# Sequential Edits to a Nanobody Against a C-type Lysozyme Inhibitor Domain

The target is the C-type lysozyme inhibitor domain-containing protein from Rhodoplanes elegans, possibly one domain of it.

Target sequence: MYITASAIVISLVVAAGAQEGQRLSCTGAMIEPTALAKTPQTIQVTVKSGNVSVDAGGKTTDARVVSNNTIQLKFEAGDLVGEYFHYTGQLFIIYPSGHLAQMTCSKK

Starting nanobody, the first reference, numbered sequentially from its first residue: QVQLQESGGGLVQPGGSLRLSCIASGRTQSLIIVGWFRQVPGKERTFVSGIFVPGDSIYYVNSVKGRFTISRDRAKNTVYLQMNSLKPEDTAVYYCAAFSVSLQRFYWGQGTQVTVSS

Nothing described here was made or tested in a laboratory; the structures and the effects on binding are all computed predictions.

Trial 1. The edits were Phe52Gln and Ser57Phe, both in CDR2. In the reference, Phe52 lay against the target's Phe85, Phe92 and Ile94, while Ser57 hydrogen-bonded to the target's Lys74 and Glu83. The pair scored far below the reference in silico, so neither edit was kept. The variant's pose was too uncertain to read new contacts. One likely factor is that glutamine is polar, a poor match for a greasy patch on the target.

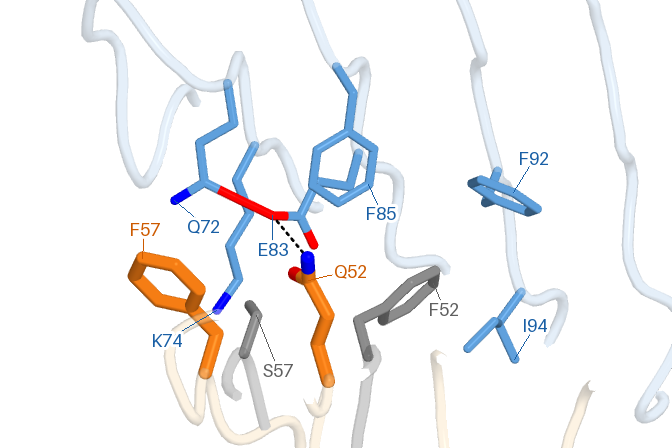
Phe52Gln and Ser57Phe, with the old side chains in gray, the new ones in orange and target residues including Lys74, Glu83, Phe85 and Phe92 in blue. The close-ups each come from a single predicted structure, whose polar contacts are dashed; a bond that most other predictions lack is treated as absent in the text.

Trial 2. Ser57Pro was combined with Phe106Leu in CDR3. Ser57 held its hydrogen bonds to the target's Lys74 and Glu83, and Phe106 sat against the target's Ile31, Pro33 and Leu100. Predicted affinity fell sharply, and the reference stood. No dependable pose came back. Proline's side chain cannot hydrogen-bond, which may have cost the link to Lys74 and Glu83, but the two edits cannot be separated.

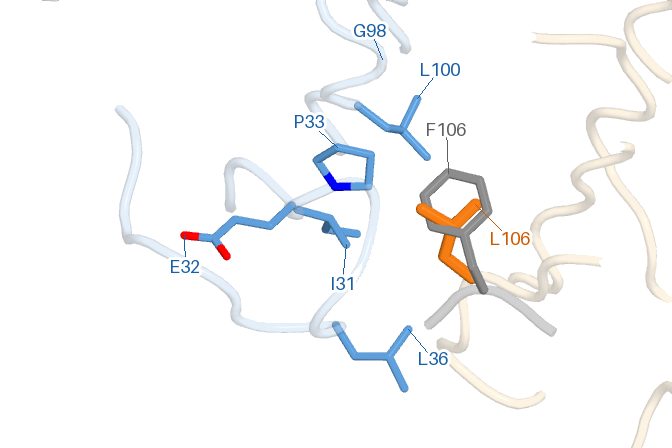
Phe106Leu beside the target's Ile31, Pro33 and Leu100.

Trial 3. The edits were Tyr59Arg in CDR2 and Phe99Ala in CDR3. Tyr59 rested on the target's Lys74 and Val81 and hydrogen-bonded to Glu83; Phe99 covered the target's Ile31, Leu100 and Gln102. This pair underperformed the reference in silico and was set aside. The new contacts could not be modelled reliably. Alanine is much smaller than phenylalanine, so lost coverage at position 99 is a plausible contributor.

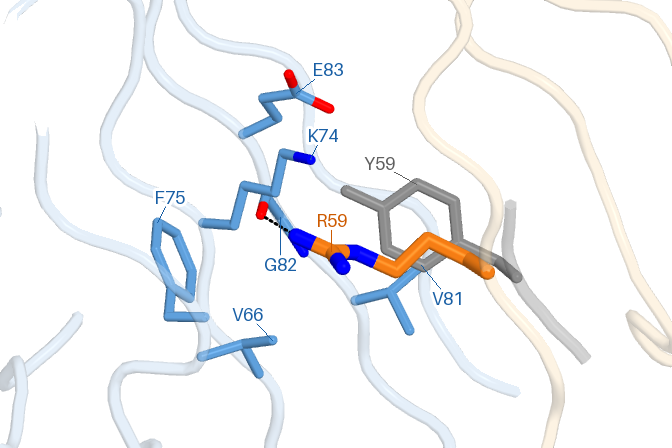
Tyr59Arg near the target's Lys74, Val81 and Glu83.

Trial 4. Ser57Leu was tried with Phe106Leu. The old residues were the same two as in Trial 2: Ser57, bonded to the target's Lys74 and Glu83, and Phe106, against Ile31, Pro33 and Leu100. Computed binding went down by a large margin, leaving the reference unchanged. Again the pose was unreliable. Leucine is greasy but smaller than phenylalanine and has no ring, so it may fill the space at 106 less well.

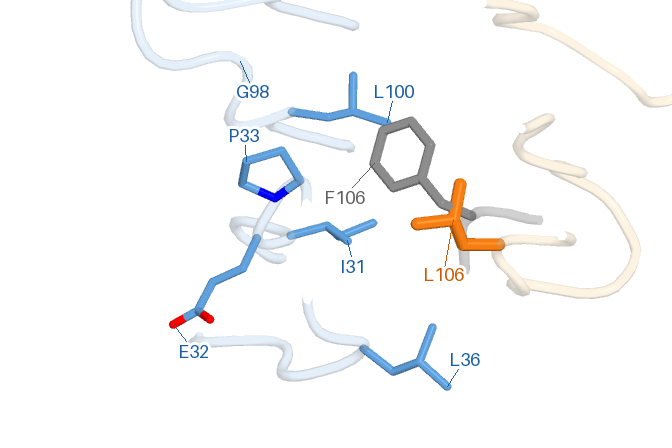
Phe106Leu in the company of the target's Ile31, Pro33, Gly98 and Leu100.

Trial 5. The edits were Ser57Ala and Phe106Asp, replacing the hydrogen-bonding serine and the phenylalanine set against the target's Ile31, Pro33 and Leu100. Together they were predicted to be very harmful, and the reference was retained. The model gave no trustworthy view of the new contacts. Aspartate's negative charge is probably costly beside such nonpolar target residues.

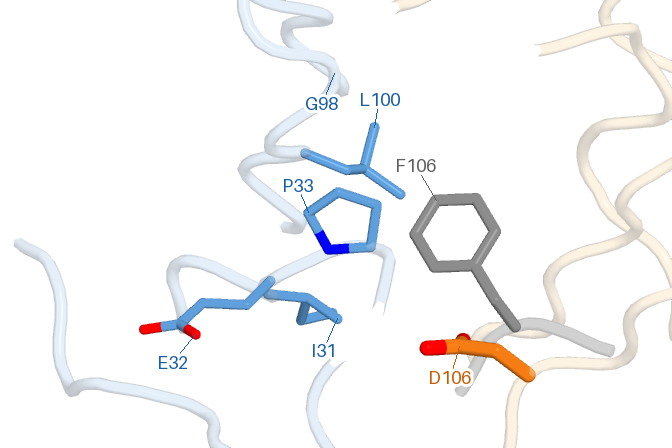
Phe106Asp, laid onto the earlier design's pose, near the target's Ile31, Pro33 and Leu100.

Trial 6. Two CDR3 edits came together: Phe99Tyr and Val101Gln. Phe99 lay over the target's Ile31, Leu100 and Gln102; Val101 touched Phe92, and its backbone hydrogen-bonded to Gln102. The pair outperformed the reference in silico and became the new reference. Tyr99 kept all three contacts and added a hydrogen bond to Gln102. Gln101 hydrogen-bonded to the target's Gln90 and kept its backbone bond. Elsewhere, Ile58's backbone bonded to Lys74, and Arg105 met Leu36. The added polar links, made without losing the ring at 99, may explain the gain.

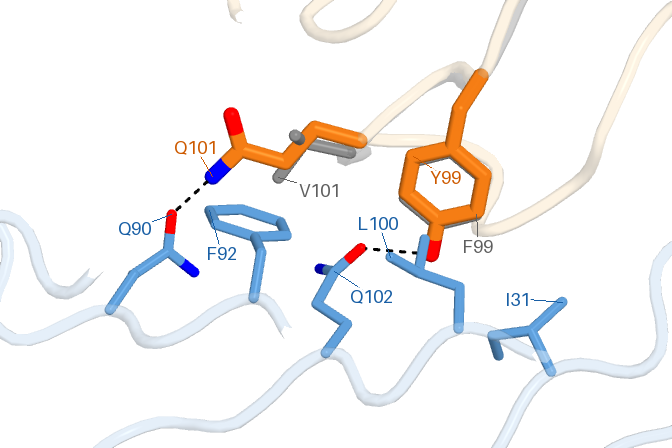
Phe99Tyr and Val101Gln beside the target's Ile31, Gln90, Phe92, Leu100 and Gln102.

Trial 7. The edits were Phe52Tyr and Phe106Gln. Phe52 contacted the target's Phe85, Phe92 and Ile94, and Phe106 contacted Ile31, Pro33 and Leu100. Predicted affinity dropped steeply, so both edits were discarded. No firm pose was available for the variant. Both changes put polar groups where the target is mostly nonpolar, a likely drawback, though their shares of the loss are unknown.

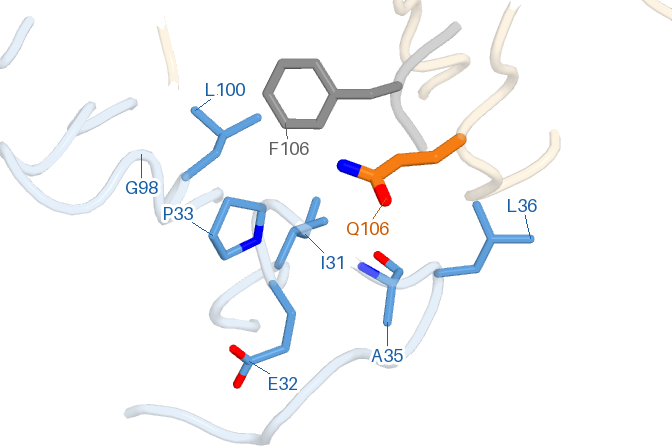
Phe106Gln by the target's Ile31, Pro33, Leu36 and Leu100.

Trial 8. Val53Leu in CDR2 was paired with Gln104Met in CDR3. Val53 had no lasting contact with the target; Gln104 hydrogen-bonded to the target's Lys38 and lay against Gln102. The pair was predicted to be helpful, and both edits were carried forward. Leu53 still made no steady contact. Met104 gave up the hydrogen bond but now touched Ile31, Lys38 and Gln102. Its greasy side chain probably suits Ile31 better than glutamine did.

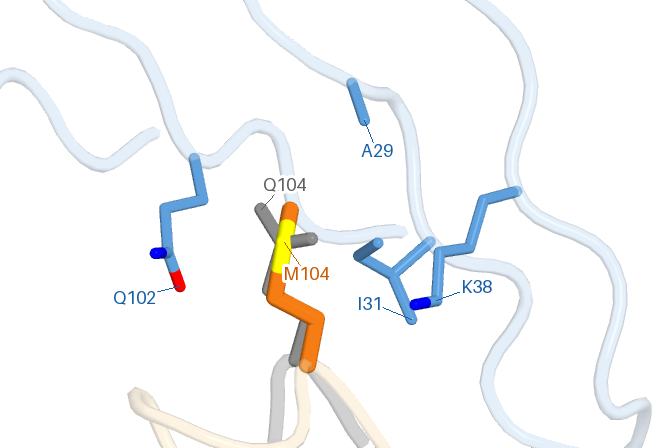
Gln104Met near the target's Ile31, Lys38 and Gln102.

Trial 9. The edits were Gln101His and Met104Thr. Gln101 hydrogen-bonded to the target's Gln90, with a backbone bond to Gln102, and Met104 covered Ile31, Lys38 and Gln102. The result scored far below the reference, which was kept. The contacts of His101 and Thr104 could not be placed with confidence. Threonine is shorter than methionine and may have left Ile31 less covered.

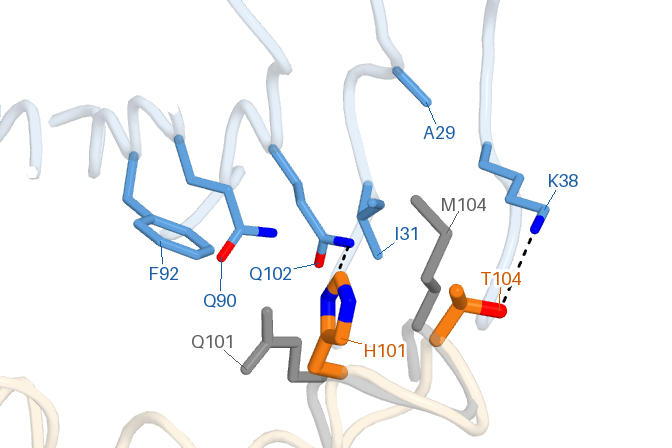
Gln101His and Met104Thr beside target residues including Ile31, Lys38, Gln90 and Gln102.

Trial 10. Ile32Arg in CDR1 was joined to Ser57Ile in CDR2. Ile32 touched the target's Phe92; Ser57 now hydrogen-bonded to Glu83 alone. Computed binding went down, and the reference held. Arg32 actually reached both Phe85 and Phe92, while Ile57 leaned on Phe85. Isoleucine's side chain cannot hydrogen-bond, so the lost link to Glu83 is a reasonable suspect.

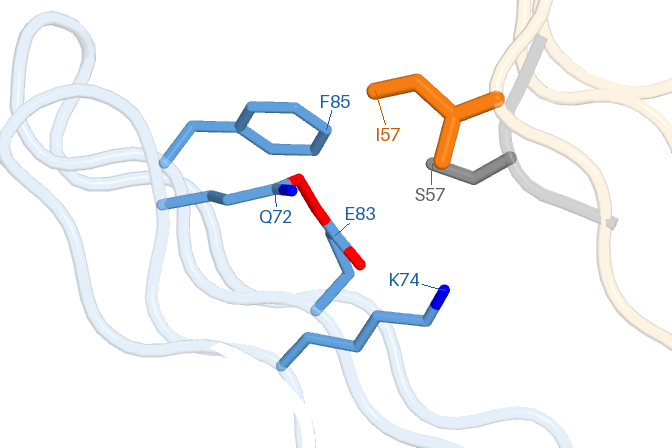
Ser57Ile near the target's Lys74, Glu83 and Phe85.

Trial 11. Three edits were made: Leu31Ile in CDR1, and Pro54Leu and Gly55Ser in CDR2. None of the old residues held a steady contact with the target. The trio scored above the reference, and all three edits were adopted. Ile31 remained without steady contact, but Leu54 settled against the target's Phe85, and Ser55 touched Phe85 and hydrogen-bonded to Glu83. Greasy cover over Phe85 plus a polar link to Glu83 could account for the improvement.

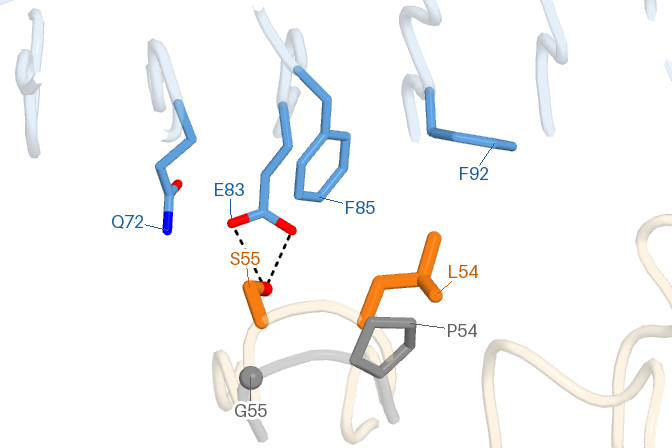
Pro54Leu and Gly55Ser by the target's Glu83, Phe85 and Phe92.

Trial 12. The edits were Ile32Val in CDR1 and Leu103Ala in CDR3. Ile32 lay against the target's Phe92, whereas Leu103 only grazed Lys38. Together they were predicted to be essentially neutral, and the reference was not replaced. Val32 kept Phe92, Ala103 made the same slight contact, and the binder's Phe52 additionally met Ile94. Valine closely resembles isoleucine, which fits the small effect.

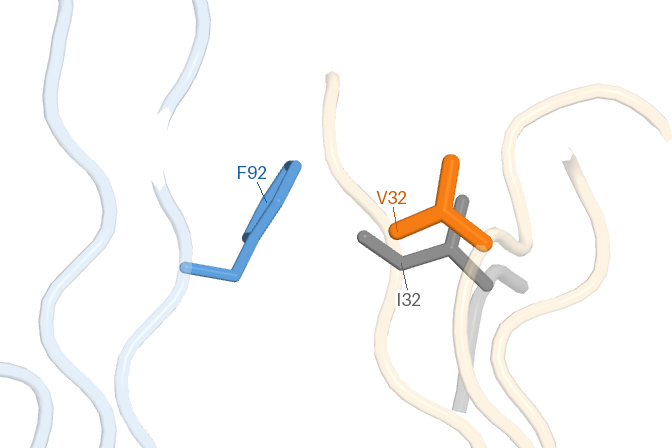
Ile32Val against the target's Phe92.

Trial 13. Phe52Pro was combined with Met104Asp. Phe52 touched the target's Glu83, Phe85 and Phe92, and Met104 touched Ile31, Lys38 and Gln102. The pair underperformed the reference by a wide margin and was dropped. Its pose was not dependable. Aspartate could in principle attract the positive Lys38, but it lacks methionine's greasy surface, which may matter more here.

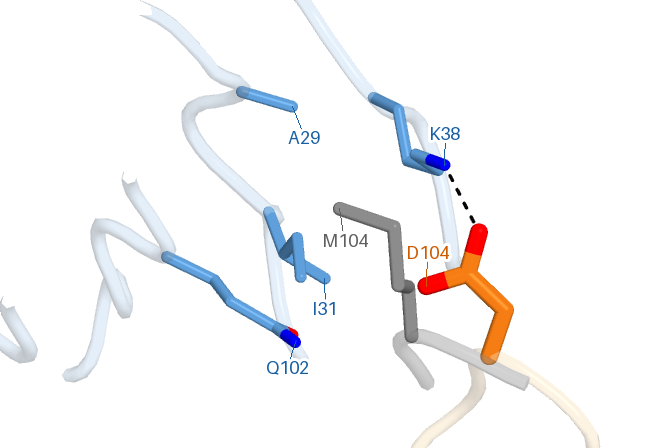
Met104Asp near the target's Ile31, Lys38 and Gln102.

Trial 14. The edits were Leu54Thr, Ser57Asn and Phe106Tyr. Leu54 covered the target's Phe85; Ser57 lay on Lys74 and hydrogen-bonded to Glu83; Phe106 met Ile31, Pro33 and Leu100. Predicted affinity fell, so the reference stayed. Asn57 hydrogen-bonded to Gln72 and Glu83, and Tyr106 bonded to the backbone of Gly98 but lost Ile31. Thr54 scarcely met Phe85, and Asn62 lost a hydrogen bond to Asp79. The smaller, more polar threonine may have weakened the greasy cover.

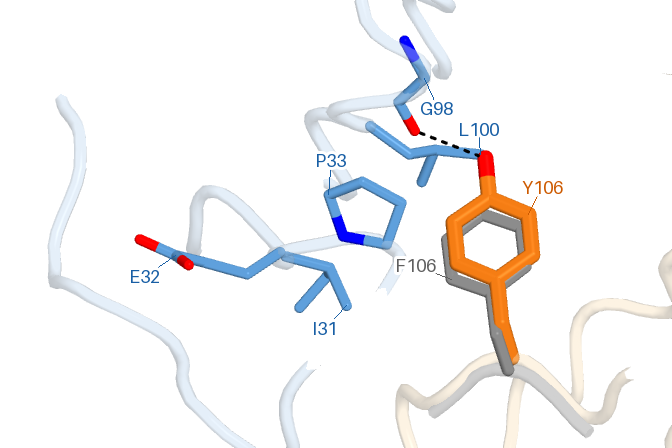
Phe106Tyr beside the target's Ile31, Pro33, Gly98 and Leu100.

Trial 15. Phe52Met and Tyr59Trp were both CDR2 edits. Phe52 contacted the target's Glu83, Phe85 and Phe92; Tyr59 lay on Lys74 and Val81 and hydrogen-bonded to Glu83. The pair outperformed the reference in silico and replaced it. Met52 kept Phe85 and Phe92. Trp59 kept Val81 and the Glu83 bond and added Ile94. Ile33 now met Leu100, Leu54 reached Phe92, and Ile58's backbone bonded to Lys74, although a bond between Asn62 and Asp79 was lost. Tryptophan's larger aromatic surface may have helped.

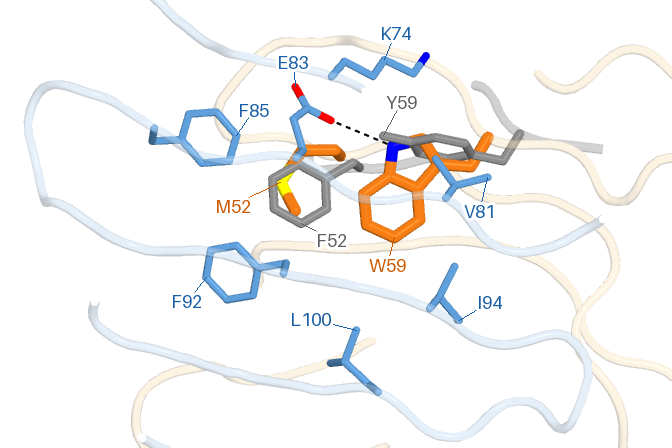
Phe52Met and Tyr59Trp near the target's Val81, Glu83, Phe85, Phe92 and Ile94.

Trial 16. The edits were Leu54Met and Phe106Asn. Leu54 lay against the target's Phe85 and Phe92, and Phe106 against Ile31, Pro33 and Leu100. Computed binding went down heavily, and the reference remained. No reliable pose showed the new contacts. Asparagine is smaller and more polar than phenylalanine, a probable handicap among those target residues.

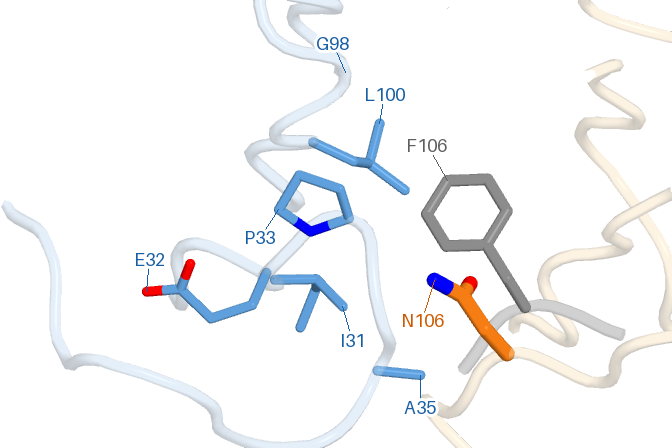
Phe106Asn by the target's Ile31, Pro33 and Leu100.

The overall best was therefore the design from Trial 15, which scored far above the starting nanobody in silico.

Final sequence: QVQLQESGGGLVQPGGSLRLSCIASGRTQSIIIVGWFRQVPGKERTFVSGIMLLSDSIWYVNSVKGRFTISRDRAKNTVYLQMNSLKPEDTAVYYCAAYSQSLMRFYWGQGTQVTVSS

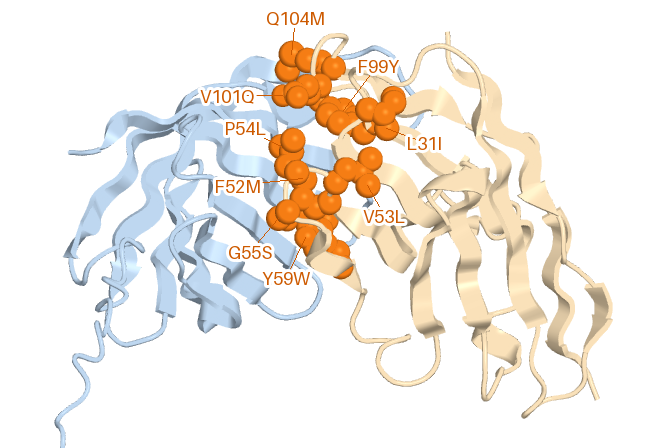
The whole final complex, with the target in pale blue, the binder in pale orange and the side chains that differ from the start as orange spheres.

What this target wants from a binder, according to the predictions, is greasy cover with a few well-placed polar links. In CDR3, they favor phenylalanine at 106, against the target's Ile31, Pro33 and Leu100: leucine, tyrosine, glutamine, asparagine and aspartate all appeared in losing combinations. Tyrosine at 99 and glutamine at 101 add hydrogen bonds to Gln102 and Gln90, and methionine at 104 covers Ile31; threonine and aspartate there came with large losses.

In CDR2, the predictions favor methionine at 52 and leucine at 54 over the target's Phe85 and Phe92, tryptophan at 59 against Val81 and Ile94, and serines at 55 and 57 facing Glu83. Every replacement of Ser57 accompanied a loss, even asparagine, which kept the Glu83 bond. In CDR1, a small greasy residue at 32 suits Phe92, with valine about as good as isoleucine.

The predictions advise against polar or charged side chains in the greasy contacts at 52 and 106, and against giving up the serine at 57. Because every trial combined edits, these position-by-position lessons remain tentative.